Q: The target is a bacterial GDP-mannose pyrophosphatase.

Target sequence: MIKKWDTISERTVGNFKIFDLSWIKRRNSDLNKEGEFVVLKSPQWVNIIPVTSEGNVVLIEQYRHGTDEITLEVPGGLVEKNENPRIAAQRECQEETGFAGNGEAELLGENIPNPAFLTNTCHSYVWFNCKKVSGQKLDRHEDINVIEVPLTEIKKMILEGRIKHSLVLTAFFFYFLKVENLTLPINK

Starting minibinder: MERLRKALNEVAEYFTKEEAAEIRKAIEDGDKKEVKRLLEKYGPGKGIRGEYAYSILMYELNR

The two are predicted to dock like this:
């Protein structure tokens, strides 16, 4: 049985806006092993799949400095301090695309972006009957192009590798699982 | 209307039998306005599966 290691100490290296970088010293007494491990402490992330009343999904194109590529994504971003994740998802959708849906966005699922060194979670939502209600409200460093694609084309786009962002793929994974009404028996 | 009929066959389980039958009749009658009315009446508000069916059928209706 794999056991959790004990935390001995923690040293914060610095704040880098979207995360704090820390070294955490840990010990496994059963194995008599000790080490230091890098950990990025980041706020929660949200994704939202906006579906229009015409049957389109609202996607965004955005330049990502990490991979030096333009990526095709769903709207999303970091949850602000004291902000409810559902509210954050709806806010990001409206800010980045100008679209808003009827009623509240519905939670699809939660996942861990990268447990090897990130502390955050990702919450994925779907928002139905979305319509354009405003212009975009982008931050100084954001440049986001909005496109609508038929919902029927999403699986093909994923298969063709046009959508590559792992957190976006996970949002669609949760969505299509719920569409197909897949449930696992409790005893399986 | 052929595409719409095929799409309904694929998502019919997301409606009640009565709702699907009513939509199918409107499709067979070629009555696009009635199809839209029925989809707007029965589609929204039924959760993710119902909204999926609504979205697929609305896309085919307007295509």
């Amino acid at each position: 049985m794999i056991k959790k290691w004990d935390t001995i100490s923690e040293r914060t290296v610095g704040n880098f806006k979207i995360f704090d970088l820390s070294w955490i010293k840990r010990r496994n007494s059963d194995l008599n092993k000790e080490g230091e491990f890098v950990v990025l402490k980041s706020p929660q992330w949200v994704n939202i799949i906006p579906v229009t009343s015409e049957g389109n999904v609202v996607l965004i194109e955005q330049y990502r400095h990490g991979t030096d590529e333009i990526t095709l994504e769903v709207p999303g971003g970091l949850v602000e301090k004291n902000e409810n994740p559902r509210i954050a998802a709806q806010r990001e959708c409206q800010e980045e695309t100008g679209f808003a849906g009827n009623g509240e966005a519905e939670l699809l699922g939660e996942n861990i972006p990268n447990p090897a060194f990130l502390t955050n979670t990702c919450h994925s939502y779907v928002w139905f009957n979305c319509k354009k209600v405003s212009g975009q409200k982008l931050d100084r460093h954001e440049d986001i192009n909005v496109i609508e694609v038929p919902l029927t084309e999403i699986k093909k786009m994923i298969l063709e590798g046009r959508i590559k962002h792992s957190l976006v793929l996970t949002a669609f994974f949760f969505y299509f699982l719920k569409v197909e009404n897949l449930t696992l028996p409790i005893n399986k | 209307m052929e595409r719409l009929r095929k799409a309904l066959n694929e998502v019919a389980e997301y409606f009640t039998k009565e709702e699907a039958a009513e939509i199918r009749k409107a499709i067979e009658d070629g009555d696009k306005k009635e199809v839209k009315r029925l989809l707007e009446k029965y589609g929204p508000g039924k959760g993710i599966r119902g909204e999926y069916a609504y979205s697929i059928l609305m896309y085919e209706l307007n295509r």

A: Nothing here is measured: every structure and every effect on binding is a computed prediction.

Q: Round 1 is I48→T, in the binder's fourth helix. The starting design has no reliable docking position, so I48 has no known partners. Any binding benefit?

A: None, it's a predicted liability. The variant doesn't dock convincingly either, so contacts can't explain the drop. The starting design remains the incumbent.

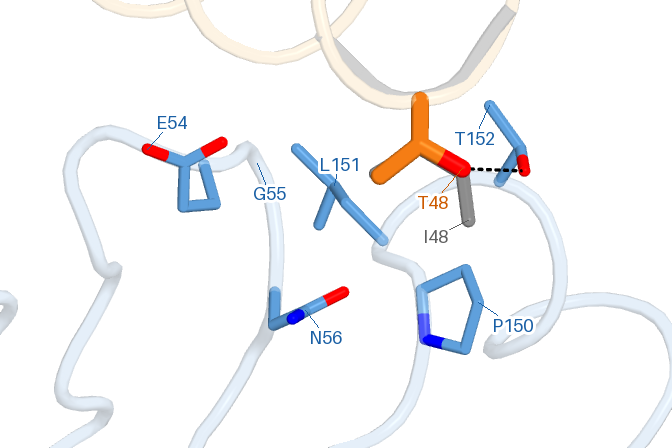
I48→T, with the old binder laid onto the new pose and target E54, G55 and P150–T152 drawn; old side chains are gray, new ones orange and target residues blue. Dashes in these pictures mark polar contacts in a single prediction; the text counts only contacts that most of the models share.

Q: Round 2 is Y59→A, in the same helix, again with no established contacts. How does it change affinity?

A: Probably raises it a great deal. The binder now settles into a definite position, with A59 against target G55 and P150. The helix seems to need a close approach here, which a methyl group allows and a tyrosine ring obstructs. This becomes the incumbent.

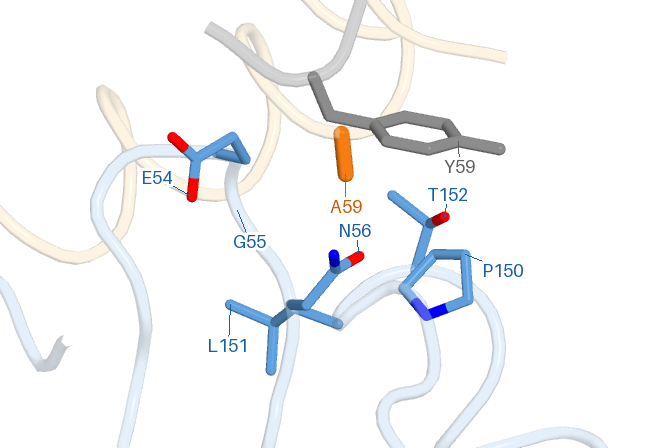
Y59→A, with target E54, G55 and P150–T152.

Q: Round 3 is A59→F, replacing that methyl beside target G55 and P150. If the incumbent acquires it, which way does binding move?

A: Sharply downward, most likely. The well-defined docking disappears. Phenylalanine is tyrosine without the hydroxyl, so the ring's bulk looks like the problem. A59 stays.

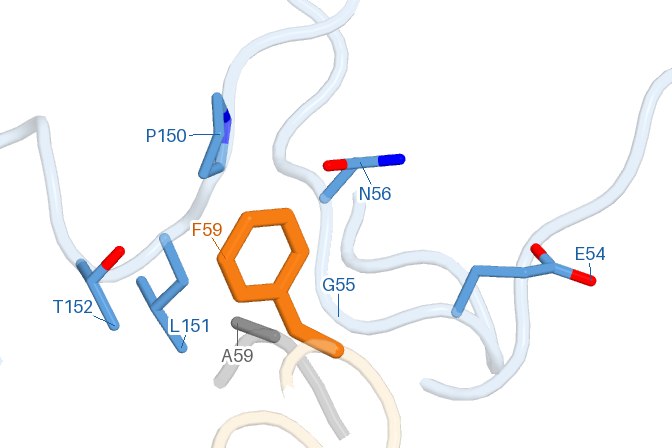
A59→F, with target E54, G55 and P150–T152.

Q: Round 4 is P44→K, in a binder loop where the proline makes no lasting target contact. Would it strengthen the grip?

A: Yes, the predicted grip is stronger. K44 hydrogen-bonds to target N129, plausibly because a long, flexible donor reaches where proline cannot. Binder Y14 also comes to rest on target V179 as I48 leaves it, and binder R49 moves its hydrogen bond from the backbone of target K178 to that of V179. K44 is carried forward.

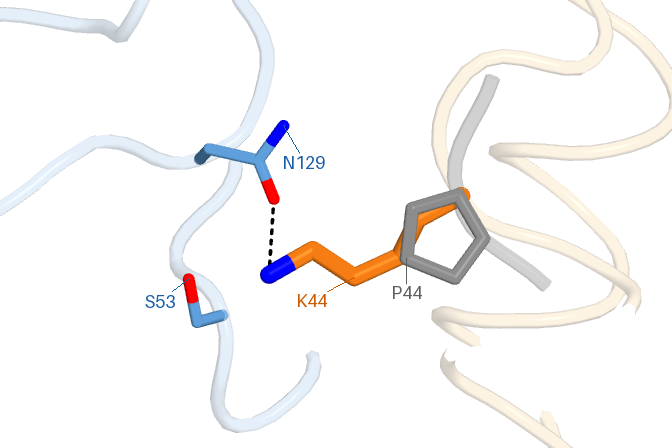
P44→K, with target S53 and N129.

Q: Round 5 is R5→M + A59→H. R5, in the first helix, has no regular target partner, and A59 sits on target G55. What's the likely effect?

A: Likely a large loss in binding. M5 engages nothing on the target, while H59 leans on target P150. The binder loses three links to the target: K44 to N129, Y52 to F176 and E60 to T152. Another ring at 59 is the natural suspect, though the paired mutations can't be separated. Neither is kept.

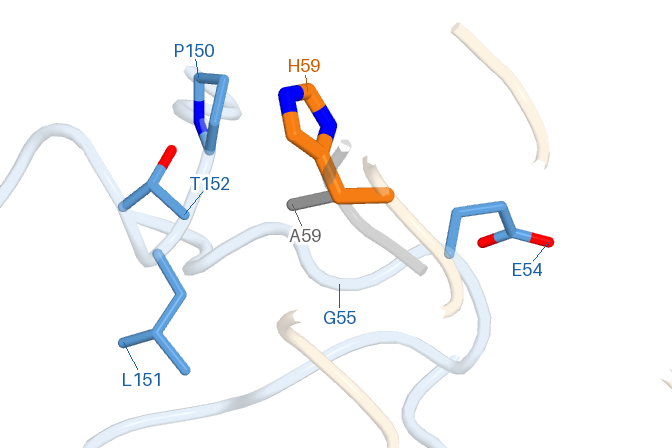
A59→H, with target E54, G55 and P150–T152.

Q: Round 6 is E60→W, where the fourth helix rests against target T152. Any benefit?

A: None, it's a serious predicted liability. W60 still touches T152, and binder R63 gains a hydrogen bond to it, but binder Y14 and R49 both let go of target V179. The large indole may nudge the binder, trading contacts at one end of the interface for less useful ones at the other. E60 stays.

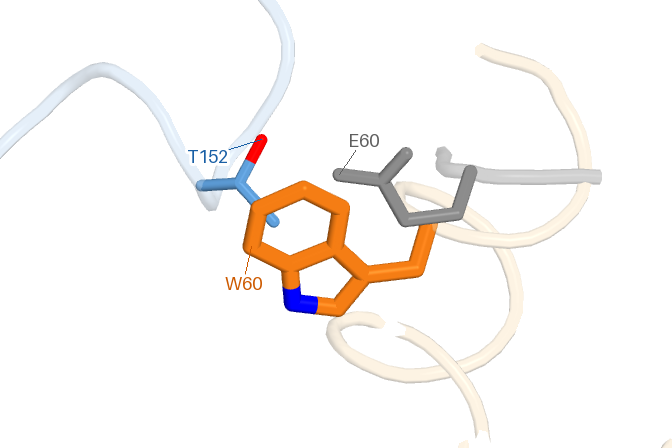
E60→W, with target T152.

Q: Round 7 is I48→D + R49→S. I48 nestles against target F128, Y175 and K178. R49 touches target V179 and N181 and hydrogen-bonds to V179's backbone. How does affinity change?

A: It probably falls steeply, and no dependable docking remains. Aspartate puts a charge against a largely nonpolar patch, and serine is presumably too short to replace arginine's hydrogen bond. Either could be responsible, and both are dropped.

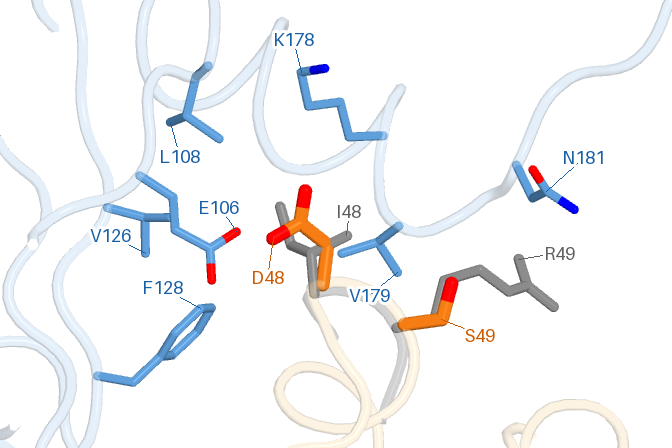
I48→D + R49→S, laid onto the earlier design's pose, with target F128, K178, V179 and N181.

Q: Round 8 is E51→Q + A59→R. E51, also in the fourth helix, lies against target F128, and A59 against target G55. With both in the incumbent, where does binding go?

A: Far downward, most likely. The binder again has no settled position. Arginine fits the pattern of large residues faring poorly at 59, but removing the charge at 51 may contribute too. The incumbent stands.

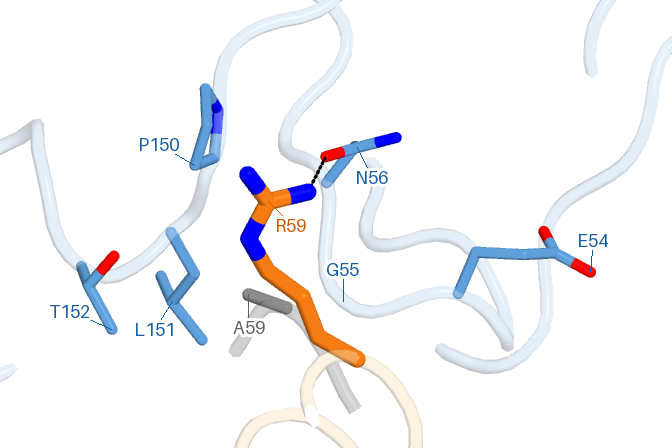
A59→R, with target E54, G55 and P150–T152.

Q: Round 9 is E51→N alone, at that same contact with target F128. Would it tighten the grip?

A: No, it's predicted to weaken it. N51 still touches F128, but binder K44 loses its hydrogen bond to target N129. Glutamate's length or charge may help organize this corner of the interface. E51 stays.

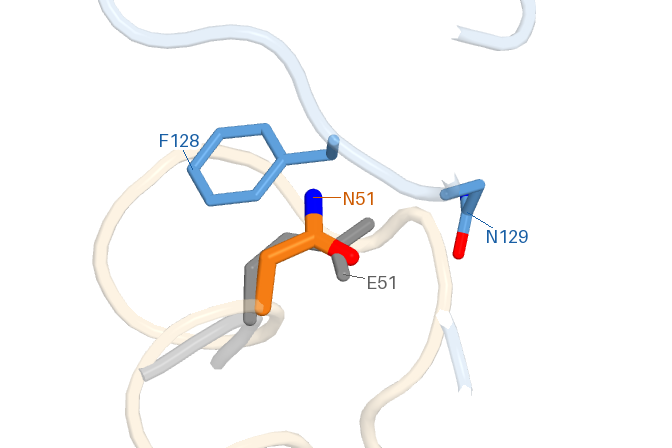
E51→N, with target F128 and N129.

Q: Round 10 is I48→V + I56→Q. I48 contacts target F128, Y175 and K178, while I56, two helical turns along, contacts target L151 and T152. The likely effect?

A: Likely a major loss in binding. The binder shifts: V48 now meets target E106, and Q56 hydrogen-bonds to target Y175 and touches V179. New contacts form, including a salt bridge from binder K36 to target E54, but binder Y14 and R49 lose their hydrogen bonds to V179's backbone. Shrinking one nonpolar anchor while making another polar probably unseats the helix. Both isoleucines stay.

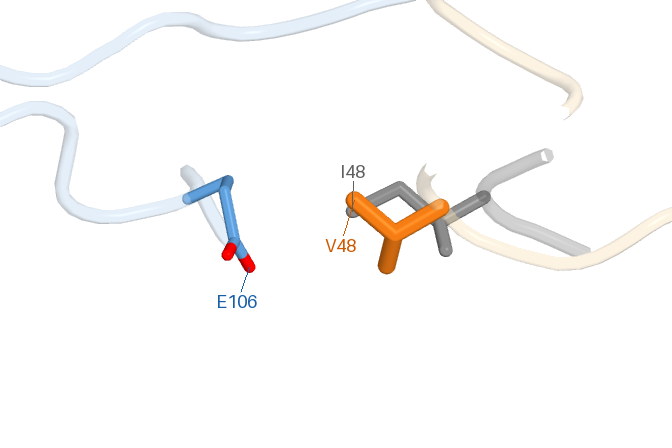
I48→V, with the old binder laid onto the new pose and target E106 drawn.

Q: Round 11 is G50→K + Y54→R, both in the fourth helix. G50 has no consistent target contact. Y54 lies against target S53 and hydrogen-bonds to its backbone. Any benefit?

A: Yes, a predicted benefit. R54 hydrogen-bonds to target N129, and binder E51 now does too, while K44 goes from hydrogen-bonding N129 to simply resting on it. Binder I48 adds a contact with target E106. K50 has no target partner, though replacing glycine may steady the helix. The credit can't be divided, and both join the incumbent.

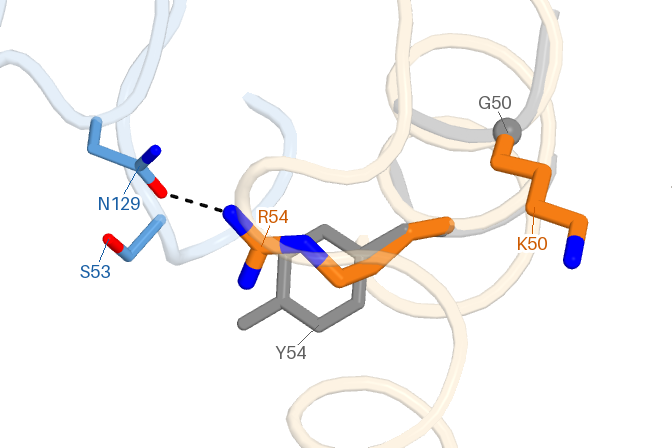
G50→K + Y54→R, with target S53 and N129.

Q: Round 12 is Y52→E + A59→F. Y52, midway along the fourth helix, sits among target L151, Y175, F176 and V179, and A59 remains on target G55. What happens to affinity?

A: It probably drops heavily, and the binder no longer docks reliably. Glutamate should suit that hydrophobic patch poorly. But A59→F alone disrupted docking earlier, so this round can't tell us what Y52 is worth. Neither is kept.

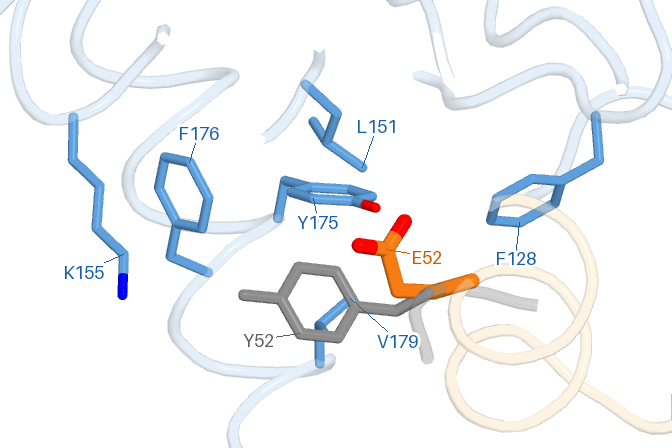
Y52→E, with target L151, Y175, F176 and V179.

Q: Round 13 is I48→L + E51→Q. I48 now touches target E106, F128, Y175, K178 and V179. E51 lies on target F128 and hydrogen-bonds to N129. If the incumbent takes both, which way does binding move?

A: Well downward, most likely. L48 keeps most of its partners, exchanging target E106 for L108. Q51 stays on F128 but loses the bond to N129, and binder K44 leaves N129 too. Binder E13 and Y14 gain hydrogen bonds to target N181, evidently without compensating. The weakened hold on N129 may be the cause, though leucine's different shape could also matter. The incumbent is unchanged.

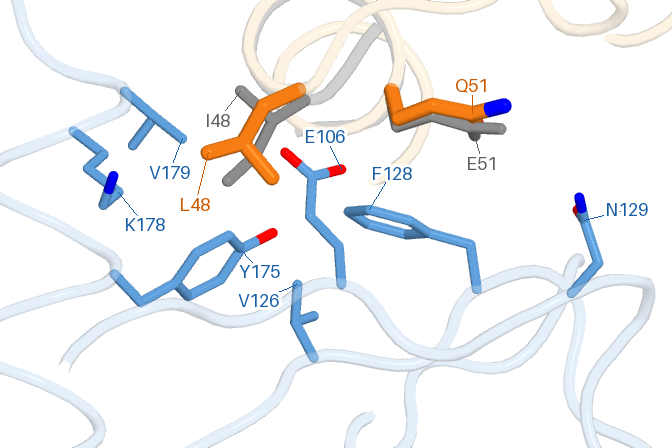
I48→L + E51→Q, with target E106, F128, N129, Y175, K178 and V179.

Q: Round 14 is E51→D + N62→F. E51 engages target F128 and N129. N62, near the binder's C-terminus, hydrogen-bonds to both the side chain and backbone of target E54. Would these strengthen the grip?

A: No, the modelled grip is much weaker. D51 keeps the charge and touches F128, but seems too short to bond with N129. F62 can only rest against E54, since its ring has no donor or acceptor. Binder A59 gains a backbone hydrogen bond to target E54, while binder E60 leaves target T152. Both mutations give up polar contacts, so either may be at fault, and both are discarded.

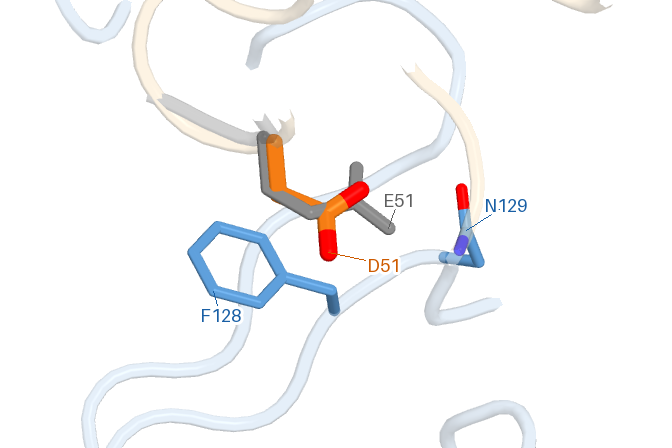
E51→D, with target F128 and N129.

Q: Round 15 is E28→D, in the binder's second helix, where E28 has no steady partner on the target. What's the likely effect?

A: Likely no real change in binding. D28 makes no target contact either, and a like-charged swap away from the interface has little to disturb. The incumbent keeps E28.

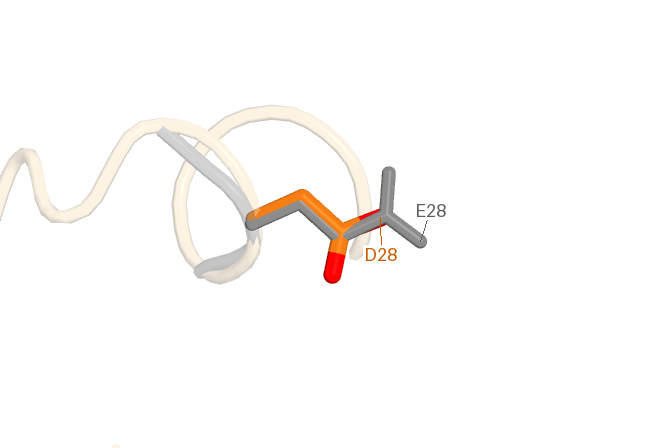
E28→D, with no target residue near enough to draw.

Q: Round 16 is E51→L, at the glutamate that lies on target F128 and bonds to N129. Any benefit?

A: None, it's a large predicted liability. L51 still contacts F128, but its side chain can't hydrogen-bond to N129, and binder K44 loses touch with N129 as well. Covering the aromatic ring is apparently only part of this position's job. E51 stays.

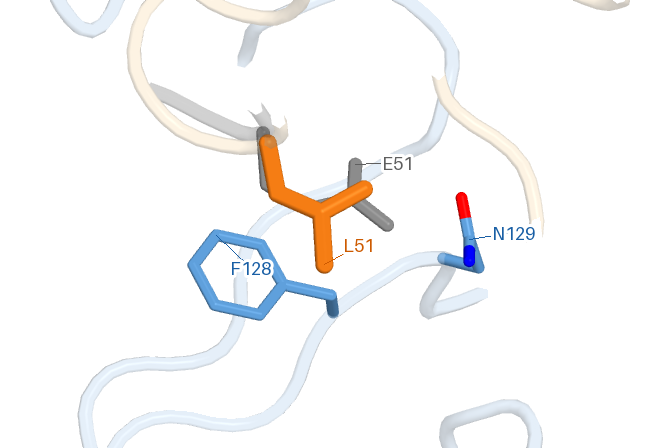
E51→L, with target F128 and N129.

Q: Which design comes out best overall?

A: The round 11 incumbent, carrying P44→K + G50→K + Y54→R + Y59→A. It is predicted to bind far better than the start, with a well-defined interface.

Its sequence: MERLRKALNEVAEYFTKEEAAEIRKAIEDGDKKEVKRLLEKYGKGKGIRKEYARSILMAELNR

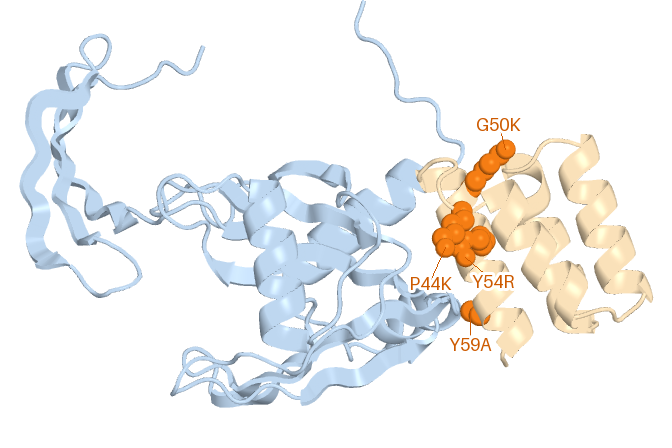
The final complex, with the target pale blue, the binder pale orange and side chains that differ from the start as orange spheres.

Q: So what does this target want from a binder?

A: The predictions favor a closely seated helix with a nonpolar middle. Binder I48, Y52 and I56 cover target F128, L151, Y175, F176 and V179, although their individual worth is uncertain because they were mostly changed alongside other positions. The clearest preference is for a small residue at binder 59, where alanine fits against target G55.

Around that core, the predictions favor polar side chains with enough reach. Binder K44, E51 and R54 gather at target N129, Y14 and R49 hydrogen-bond to the backbone of target V179, and K36 and N62 engage target E54.

They argue against bulk at binder 59, tryptophan at 60, and shortening or neutralizing the glutamate at 51. Putting polar or charged residues on the helix's nonpolar anchors also looks risky, as does gaining new contacts at the expense of those with target N129 and V179.